# Reshaping a minibinder against a hemerythrin-like protein

We begin with a 66-residue helical minibinder that lays its first two helices, and the loop between them, across a bacterial hemerythrin-like domain-containing protein.

Here is the target: MNTATGVLRQEHDAILRMLEVAEAVARQLDRGENVPADTLAGLLEFFRLFADRCHHGKEEDLLFPLLEKKGLPRAGGPIGVMLGEHEDGRALVGQMAAAAEDYGKSDSTARRRWAEAARGYADLLRQHIHKENNVLFMVAESLLTDAEQAELARAFERVEEEKLGPGTHERLHALMDRLAAQVLSS

And here is the starting binder: MKVSEEELSRFLYLLMTVDIDDDDEEFKEFRKLARKIIKKIKNGEPVESLEKYEERLKRYRERKRR

Backbone model:
């Protein structure tokens, strides 16, 4: 559990859990159920801070440049695919954010737009995570020595502090637990 | 042997553009091939051309998109 790829794999589990929550919310909205605006806001905060700023930030700033040094080009290979999917995911989170704002204003189209964006995001990220876990991280684990993995894992700790600030990582884990309890436990 | 890194990168690109099914034995075969090629590159061993496997992967990719 001390490897950098191990840290990223564990974060994928947390993201997958929140994708399940988002899909459940999408179904609730489809059925016309009242979903608290705070639930939508919490999911947005998780996806923007945990999934994008922190997790993808560690990949983009640390893992991918190291793999480029090991011979995987940025363009025309797996790194470029992952970077493109990060951008697509960010756009879908933006669509969720806009729909959530309109939902708070009782816009009659907001439920459908949020649900569509959330399902799109979940489909994209689920496959994105599977490709990283099963292909890219397998490549990284084959190319990197134990010492390089340990050094990268230490650098991840610095990036987490820098990108999120003190106490935020713990708050996001508590947020995740709260959202899952509120949405999945009926 | 001569363009191993470029061939591997293109092979991985194709593999990364396919939706993954963890139970897909054909996907597992392509992944295992990629791992074997990486090991040979690390060890300085000769790597044969991936052209035939790339053609198989392109056909596999097209089937998975449809």
């Amino acid at each position: 559990m001390n490897t950098a790829t191990g840290v990223l794999r564990q974060e994928h589990d947390a993201i997958l859990r929140m994708l399940e929550v988002a899909e459940a919310v999408a179904r609730q909205l489809d059925r016309g159920e009242n979903v608290p605006a705070d639930t939508l806001a919490g999911l947005l905060e998780f996806f923007r801070l945990f999934a994008d700023r922190c997790h993808h930030g560690k990949e983009e700033d640390l893992l991918f440049p190291l793999l480029e040094k090991k011979g995987l080009p940025r363009a025309g290979g797996p790194i470029g695919v992952m970077l493109g999917e990060h951008e697509d995911g960010r756009a879908l989170v933006g669509q969720m954010a806009a729909a959530a704002e309109d939902y708070g204003k009782s816009d009659s189209t907001a439920r459908r737009r949020w649900a569509e964006a959330a399902r799109g995001y979940a489909d994209l990220l689920r496959q994105h995570i599977h490709k990283e876990n099963n292909v890219l991280f397998m490549v990284a684990e084959s190319l990197l020595t134990d010492a390089e993995q340990a050094e990268l894992a230490r650098a991840f700790e610095r990036v987490e502090e820098e990108k999120l600030g003190p106490g935020t990582h713990e708050r996001l884990h508590a947020l995740m637990d709260r959202l899952a309890a509120q949405v999945l436990s009926s | 042997m001569k363009v191993s890194e470029e061939e591997l990168s293109r092979f991985l690109y194709l593999l990364m553009t396919v939706d993954i099914d963890d139970d897909d034995e054909e996907f597992k075969e392509f992944r295992k091939l990629a791992r074997k090629i990486i090991k040979k590159i690390k060890n300085g061993e000769p790597v044969e051309s991936l052209e035939k496997y790339e053609e198989r992967l392109k056909r596999y990719r097209e089937r998975k998109r449809r």

The binder's first helix runs along the target from Pro73 to Met82, with binder Met16 also reaching Lys131 and Val135. The loop and second helix follow the target's helical stretch from Gln127 to Ser142. Every structure we discuss is predicted, and every effect is calculated from the modelled interface, not measured.

## Round 1: L12R/R35L

Binder Leu12 rests against target Pro78 and Val139, and binder Arg35 against Met138. Mutating both sharply reduces predicted binding relative to the starting design, our incumbent. No reliable pose emerges, but a charge in Leu12's nonpolar surroundings is plausibly costly.

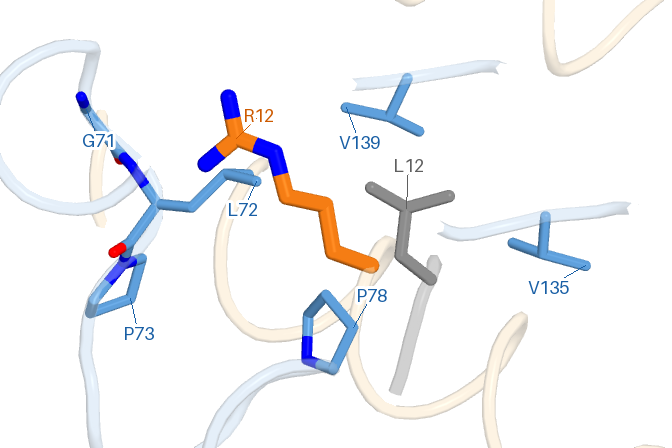
L12R is overlaid on the earlier pose near target Pro78 and Val139, with the old side chain gray, the new one orange and target residues blue. These views use one predicted model apiece and draw its polar contacts as dashes; some don't hold up in repeat predictions, and the text doesn't count them.

## Round 2: S9V/T17M

In the binder's first helix, Ser9 touches target Pro73, and Thr17 grazes Val81. The calculation strongly disfavors this greasier pair and cannot place the binder with confidence. Crowding is possible, though we have no contacts to show it.

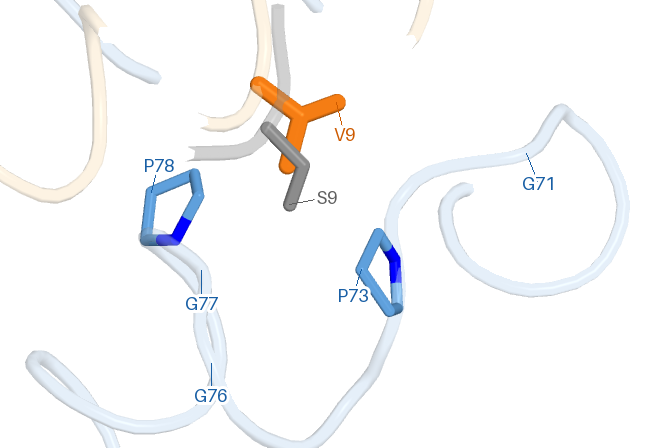
S9V is shown near target Pro73 and Gly76.

## Round 3: S9R/F27L

Ser9, beside target Pro73, now changes with second-helix Phe27, which leans on target Val135. Predicted binding is reduced, and the pose is uncertain. Arginine may be too long for this spot, or leucine may cover less surface than the ring.

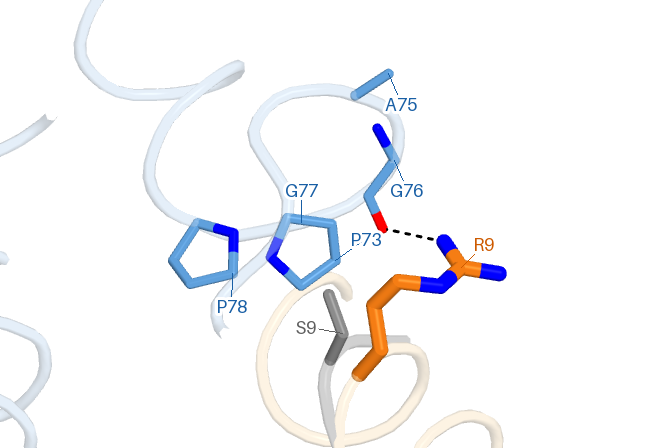
S9R appears with target Pro73, Ala75 and Gly76.

## Round 4: I20P/R35V

In the binder's loop, Ile20 makes a backbone hydrogen bond to target Gln127 and touches His130 and Lys131; Arg35 sits on target Met138. The pair is disfavored by the calculation. Val35 still reaches Met138, but Pro20's backbone bonds to His130 instead, and binder Asp19 leaves Gln127. Proline, rigid and lacking an amide hydrogen, may shift the loop.

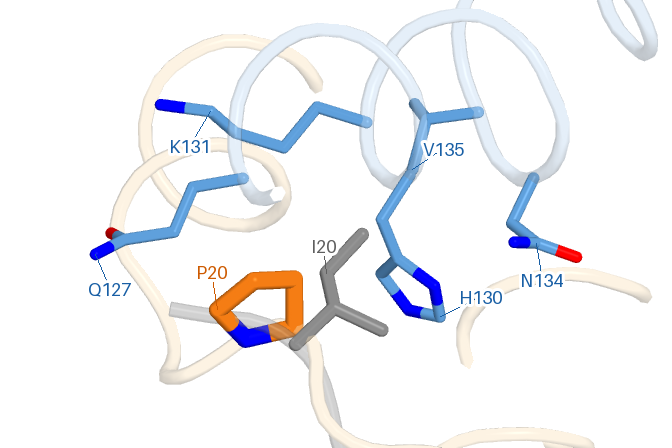
I20P sits by target Gln127, His130 and Lys131.

## Round 5: Y13Q/I38L

Binder Tyr13 covers target Gly76, Gly77 and Val81, while second-helix Ile38 meets Val139. Predicted binding is improved, and this becomes the incumbent. Gln13 keeps the glycines, Leu38 keeps Val139, and binder Arg31 picks up target Met138. A flexible amide may suit the exposed backbone of the glycine loop, though either mutation could be responsible.

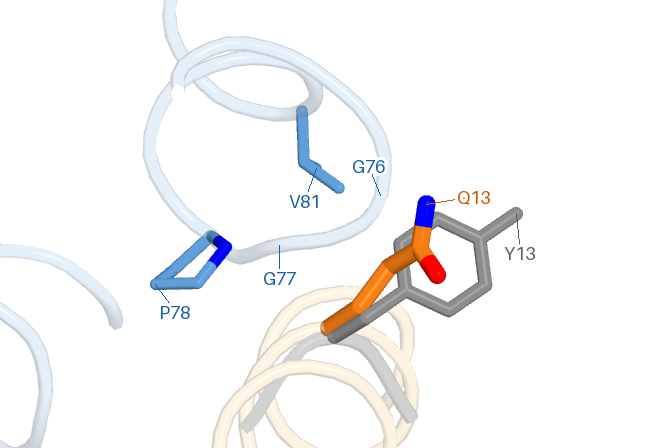
Y13Q is drawn with target Gly76, Gly77 and Val81.

## Round 6: L12A/D19A/L38I

Here we trim Leu12, on target Pro78 and Val139, and loop residue Asp19, on Gln127, while Leu38, on Val139, reverts to isoleucine. Predicted binding falls steeply, with no dependable pose. Alanine at 12 may leave a hydrophobic gap, but the three effects are entangled.

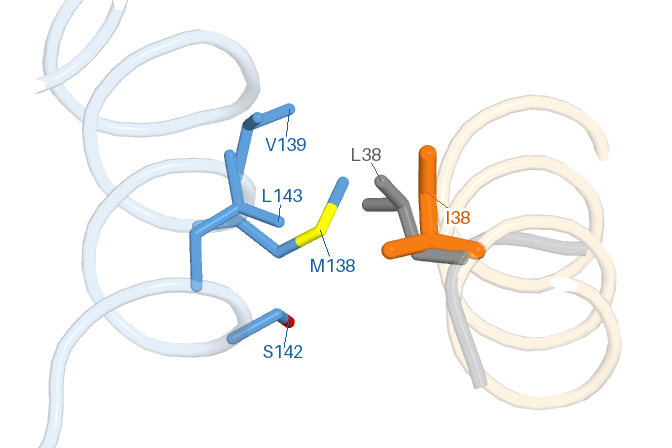
L38I is overlaid on the earlier pose beside target Met138 and Val139.

## Round 7: L12F/R35L

Now Leu12, against target Pro78 and Val139, becomes aromatic, and Arg35, on target Met138, loses its charge. The variant is heavily disfavored by the calculation, and its placement is unresolved. The ring may be too bulky, although R35L, shared with round 1, could explain both results.

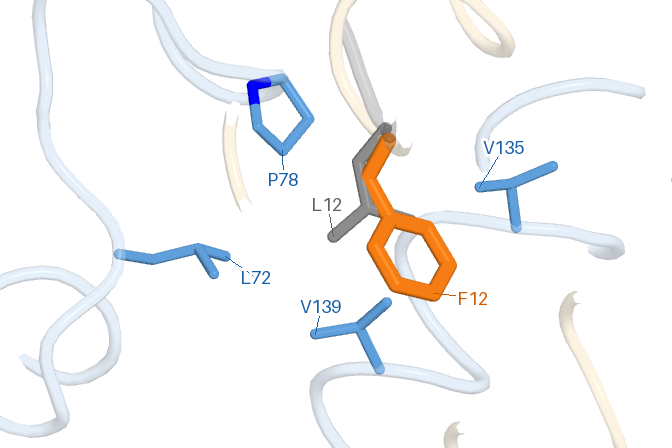
L12F is shown among target Leu72, Pro78 and Val139.

## Round 8: Q13K/L15K/R35A

Binder Gln13 lies on the target's glycine pair, Leu15 on Val135, and Arg35 on Met138. Predicted binding is greatly reduced. Without a trustworthy pose, we can only suspect that lysine is a poor partner for valine, or that alanine gives up useful packing.

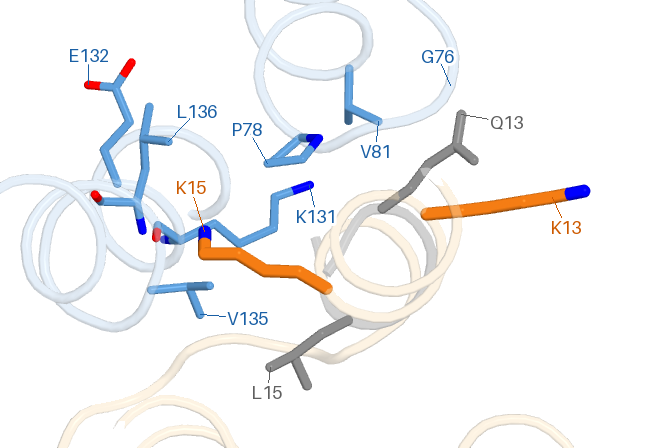
Q13K/L15K is overlaid on the earlier pose near target Gly76 and Val135.

## Round 9: M16Y/R35E/L38A

Binder Met16 nestles among target Pro78, Val81, Met82, Lys131, Val135 and Leu136, with a backbone hydrogen bond to Lys131. Binder Arg35 and Leu38 touch Met138 and Val139, respectively. The calculation disfavors the trio by a wide margin. Tyr16 loses Leu136 and that bond, and binder Ile20 loses its bond to Gln127. A hydroxyl may fit this largely nonpolar pocket badly; the charge reversal at 35 is another suspect.

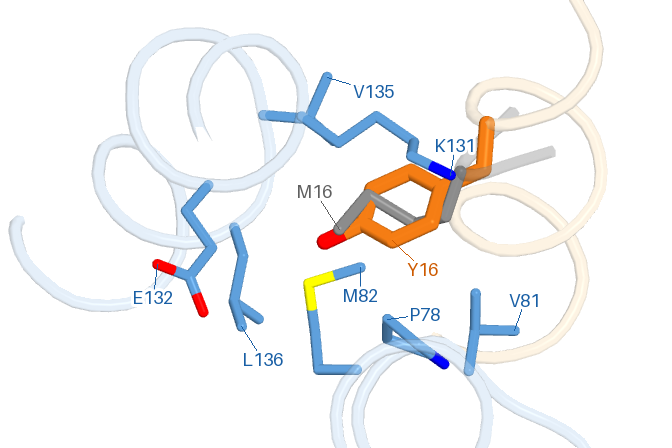
M16Y appears among target Met82, Lys131 and Leu136.

## Round 10: M16F/R31E/L38A

Met16, in that pocket, and Leu38, on target Val139, change alongside second-helix Arg31, which hydrogen-bonds to target Asn134 and touches Met138. The calculation favors this combination, so we carry it forward. Phe16 retains methionine's contacts and backbone bond, Glu31 hydrogen-bonds to target His130, and Ala38 still meets Val139. A purely hydrophobic ring and the new polar pairing may both help. L38A alone probably does not explain round 9.

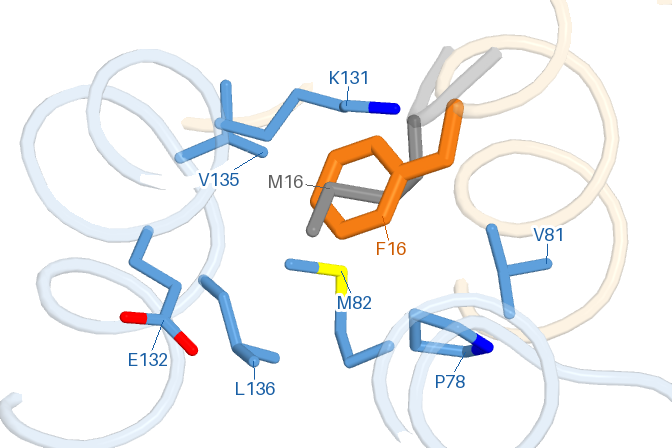
M16F appears among target Pro78, Met82, Val135 and Leu136.

## Round 11: L12V/E31D

Both side chains shorten by a carbon: Leu12 touches target Pro78, and Glu31 bonds to target His130 and contacts Val135. Predicted binding drops sharply, leaving no convincing pose. Either residue may now fall short of its partner.

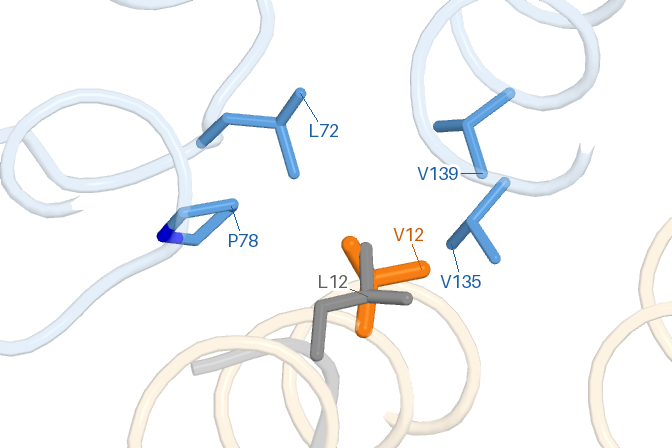
L12V is drawn with target Pro78 and Val139.

## Round 12: E5I/A34V

Glu5, early in the binder's first helix, only brushes target Lys70, and second-helix Ala34 scarcely reaches Val135. Predicted binding is improved, giving us a new incumbent. Ile5 settles on target Gly71 and Leu72 as binder Met1 lets go of that loop, and Val34 engages Val135. The added nonpolar bulk probably fills space at one or both sites.

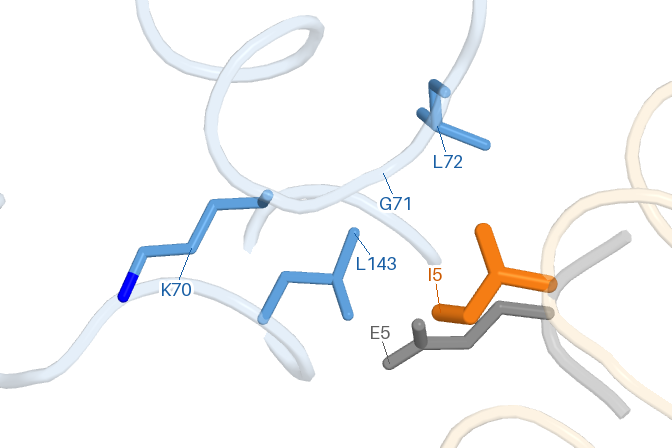
E5I is shown beside target Lys70, Gly71 and Leu72.

## Round 13: Q13G/D21Y

Binder Gln13 rests on target Gly76 and Gly77, while loop residue Asp21 has no lasting target contact. This pair is disfavored by the calculation. Gly13 only skims the surface, and Tyr21 finds no steady partner. Lost packing or an altered binder loop could be the cause.

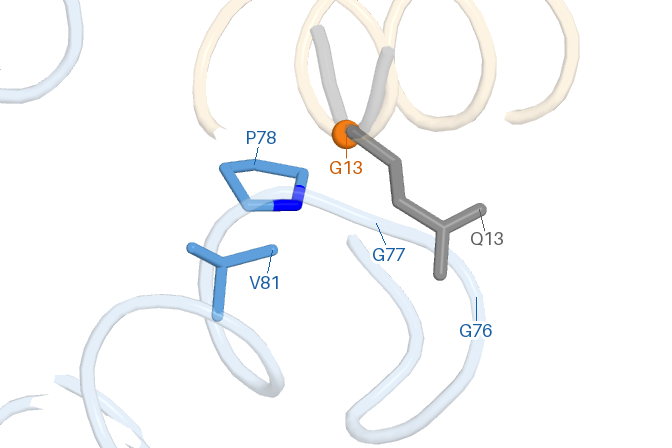
Q13G faces target Gly76, Gly77 and Pro78.

## Round 14: L8F/S9N/Q13G

Along the binder's first helix, Leu8 makes no consistent contact, Ser9 meets target Pro73, and Gln13 meets the glycines. Predicted binding is reduced, even though Phe8 gains target Val139 and Asn9 adds Leu72. Gly13 again makes only glancing contact, and asparagine may fit less comfortably than serine.

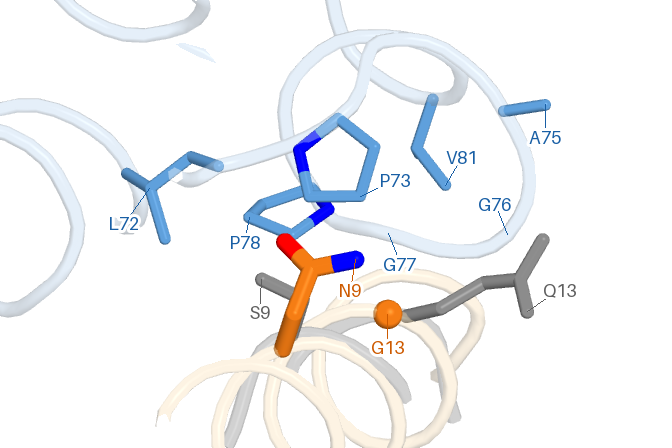
S9N/Q13G lies along target Leu72, Pro73, Gly76 and Gly77.

## Round 15: S9N/D21Y

We keep Gln13 and mutate Ser9, on target Pro73, together with the unengaged Asp21. The calculation disfavors the result. Asn9 hydrogen-bonds to the backbone of target Gly71, but binder Ile5 loses Leu72 and Phe27 loses His130. The new bond may come at the expense of existing packing.

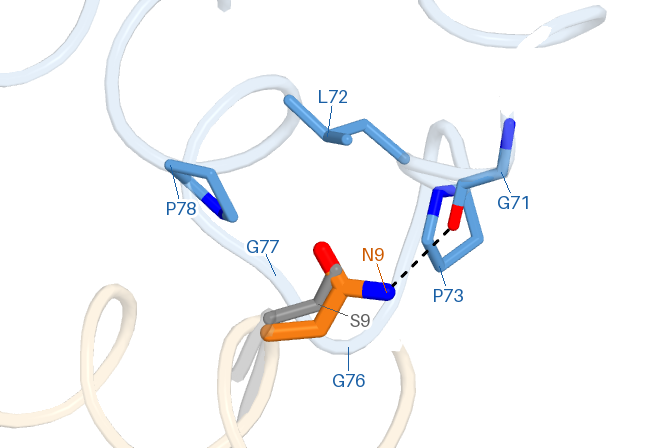
S9N is drawn with target Gly71, Leu72 and Pro73.

## Round 16: Q13G/T17S

Binder Gln13 covers the target's glycines, and Thr17 lightly touches Val81. With both made smaller, predicted binding is essentially unchanged, and the incumbent stays. Both new residues merely graze the target. Glutamine therefore looks dispensable, which shifts suspicion in rounds 13 and 14 toward the accompanying mutations.

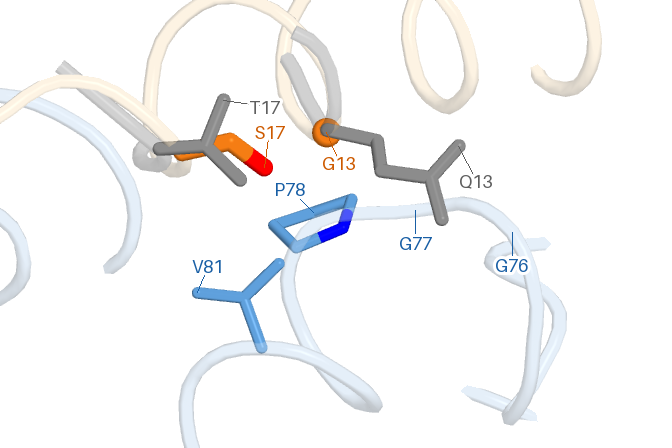
Q13G/T17S is shown opposite target Gly77, Pro78 and Val81.

## Round 17: L8F/E51K

Neither binder Leu8 nor Glu51, in the third helix, holds a target contact. The calculation has no clear preference, so we keep the incumbent. Phe8 reaches target Val139, while Lys51 remains unengaged. The contacts do not explain why that extra packing brings no gain.

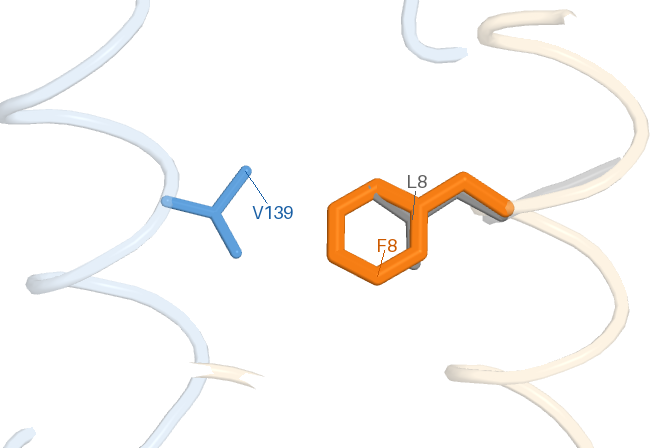
L8F appears beside target Val139.

## What this target wants

The best design comes from round 12 and carries E5I/Y13Q/M16F/R31E/A34V/I38A. Its predicted binding is greatly improved over the start, and its interface is modelled with confidence.

Here is its sequence: MKVSIEELSRFLQLLFTVDIDDDDEEFKEFEKLVRKIAKKIKNGEPVESLEKYEERLKRYRERKRR

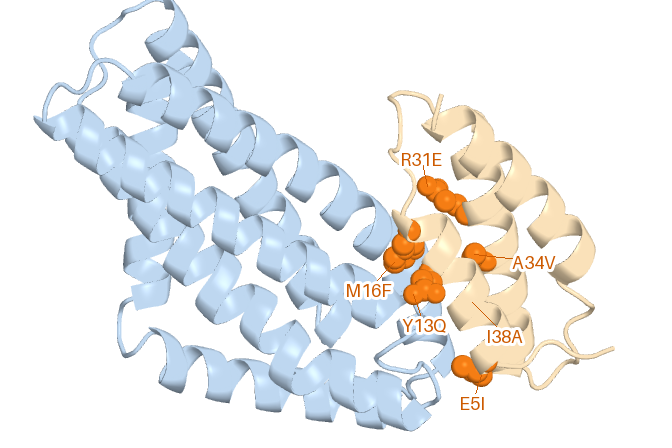
The final complex shows the target in pale blue and the binder in pale orange, with side chains that differ from the start as orange spheres.

So what do the predictions favor? At the center they favor hydrophobic packing: binder Phe16 in the pocket around target Met82 and Val135, and Leu12 on Pro78. Branched nonpolar side chains extend it, with binder Ile5 on Leu72 and Val34 on Val135. Along the target's proline and glycine loop, serine suits position 9, and position 13 accepts glutamine or, apparently, glycine.

The favored polar anchors are binder Ile20's backbone bond to Gln127 and Glu31's bond to His130. Further along, the binder's long Arg35 and Lys42 side chains rest on Met138 and Ser142.

The calculation disfavors every variant that replaces Ser9, Leu12 or Arg35, as well as those with tyrosine at 16 or 21, proline at 20, or aspartate at 31. Because mutations always come in groups here, we should treat these as likely things to avoid, with no single position's effect established.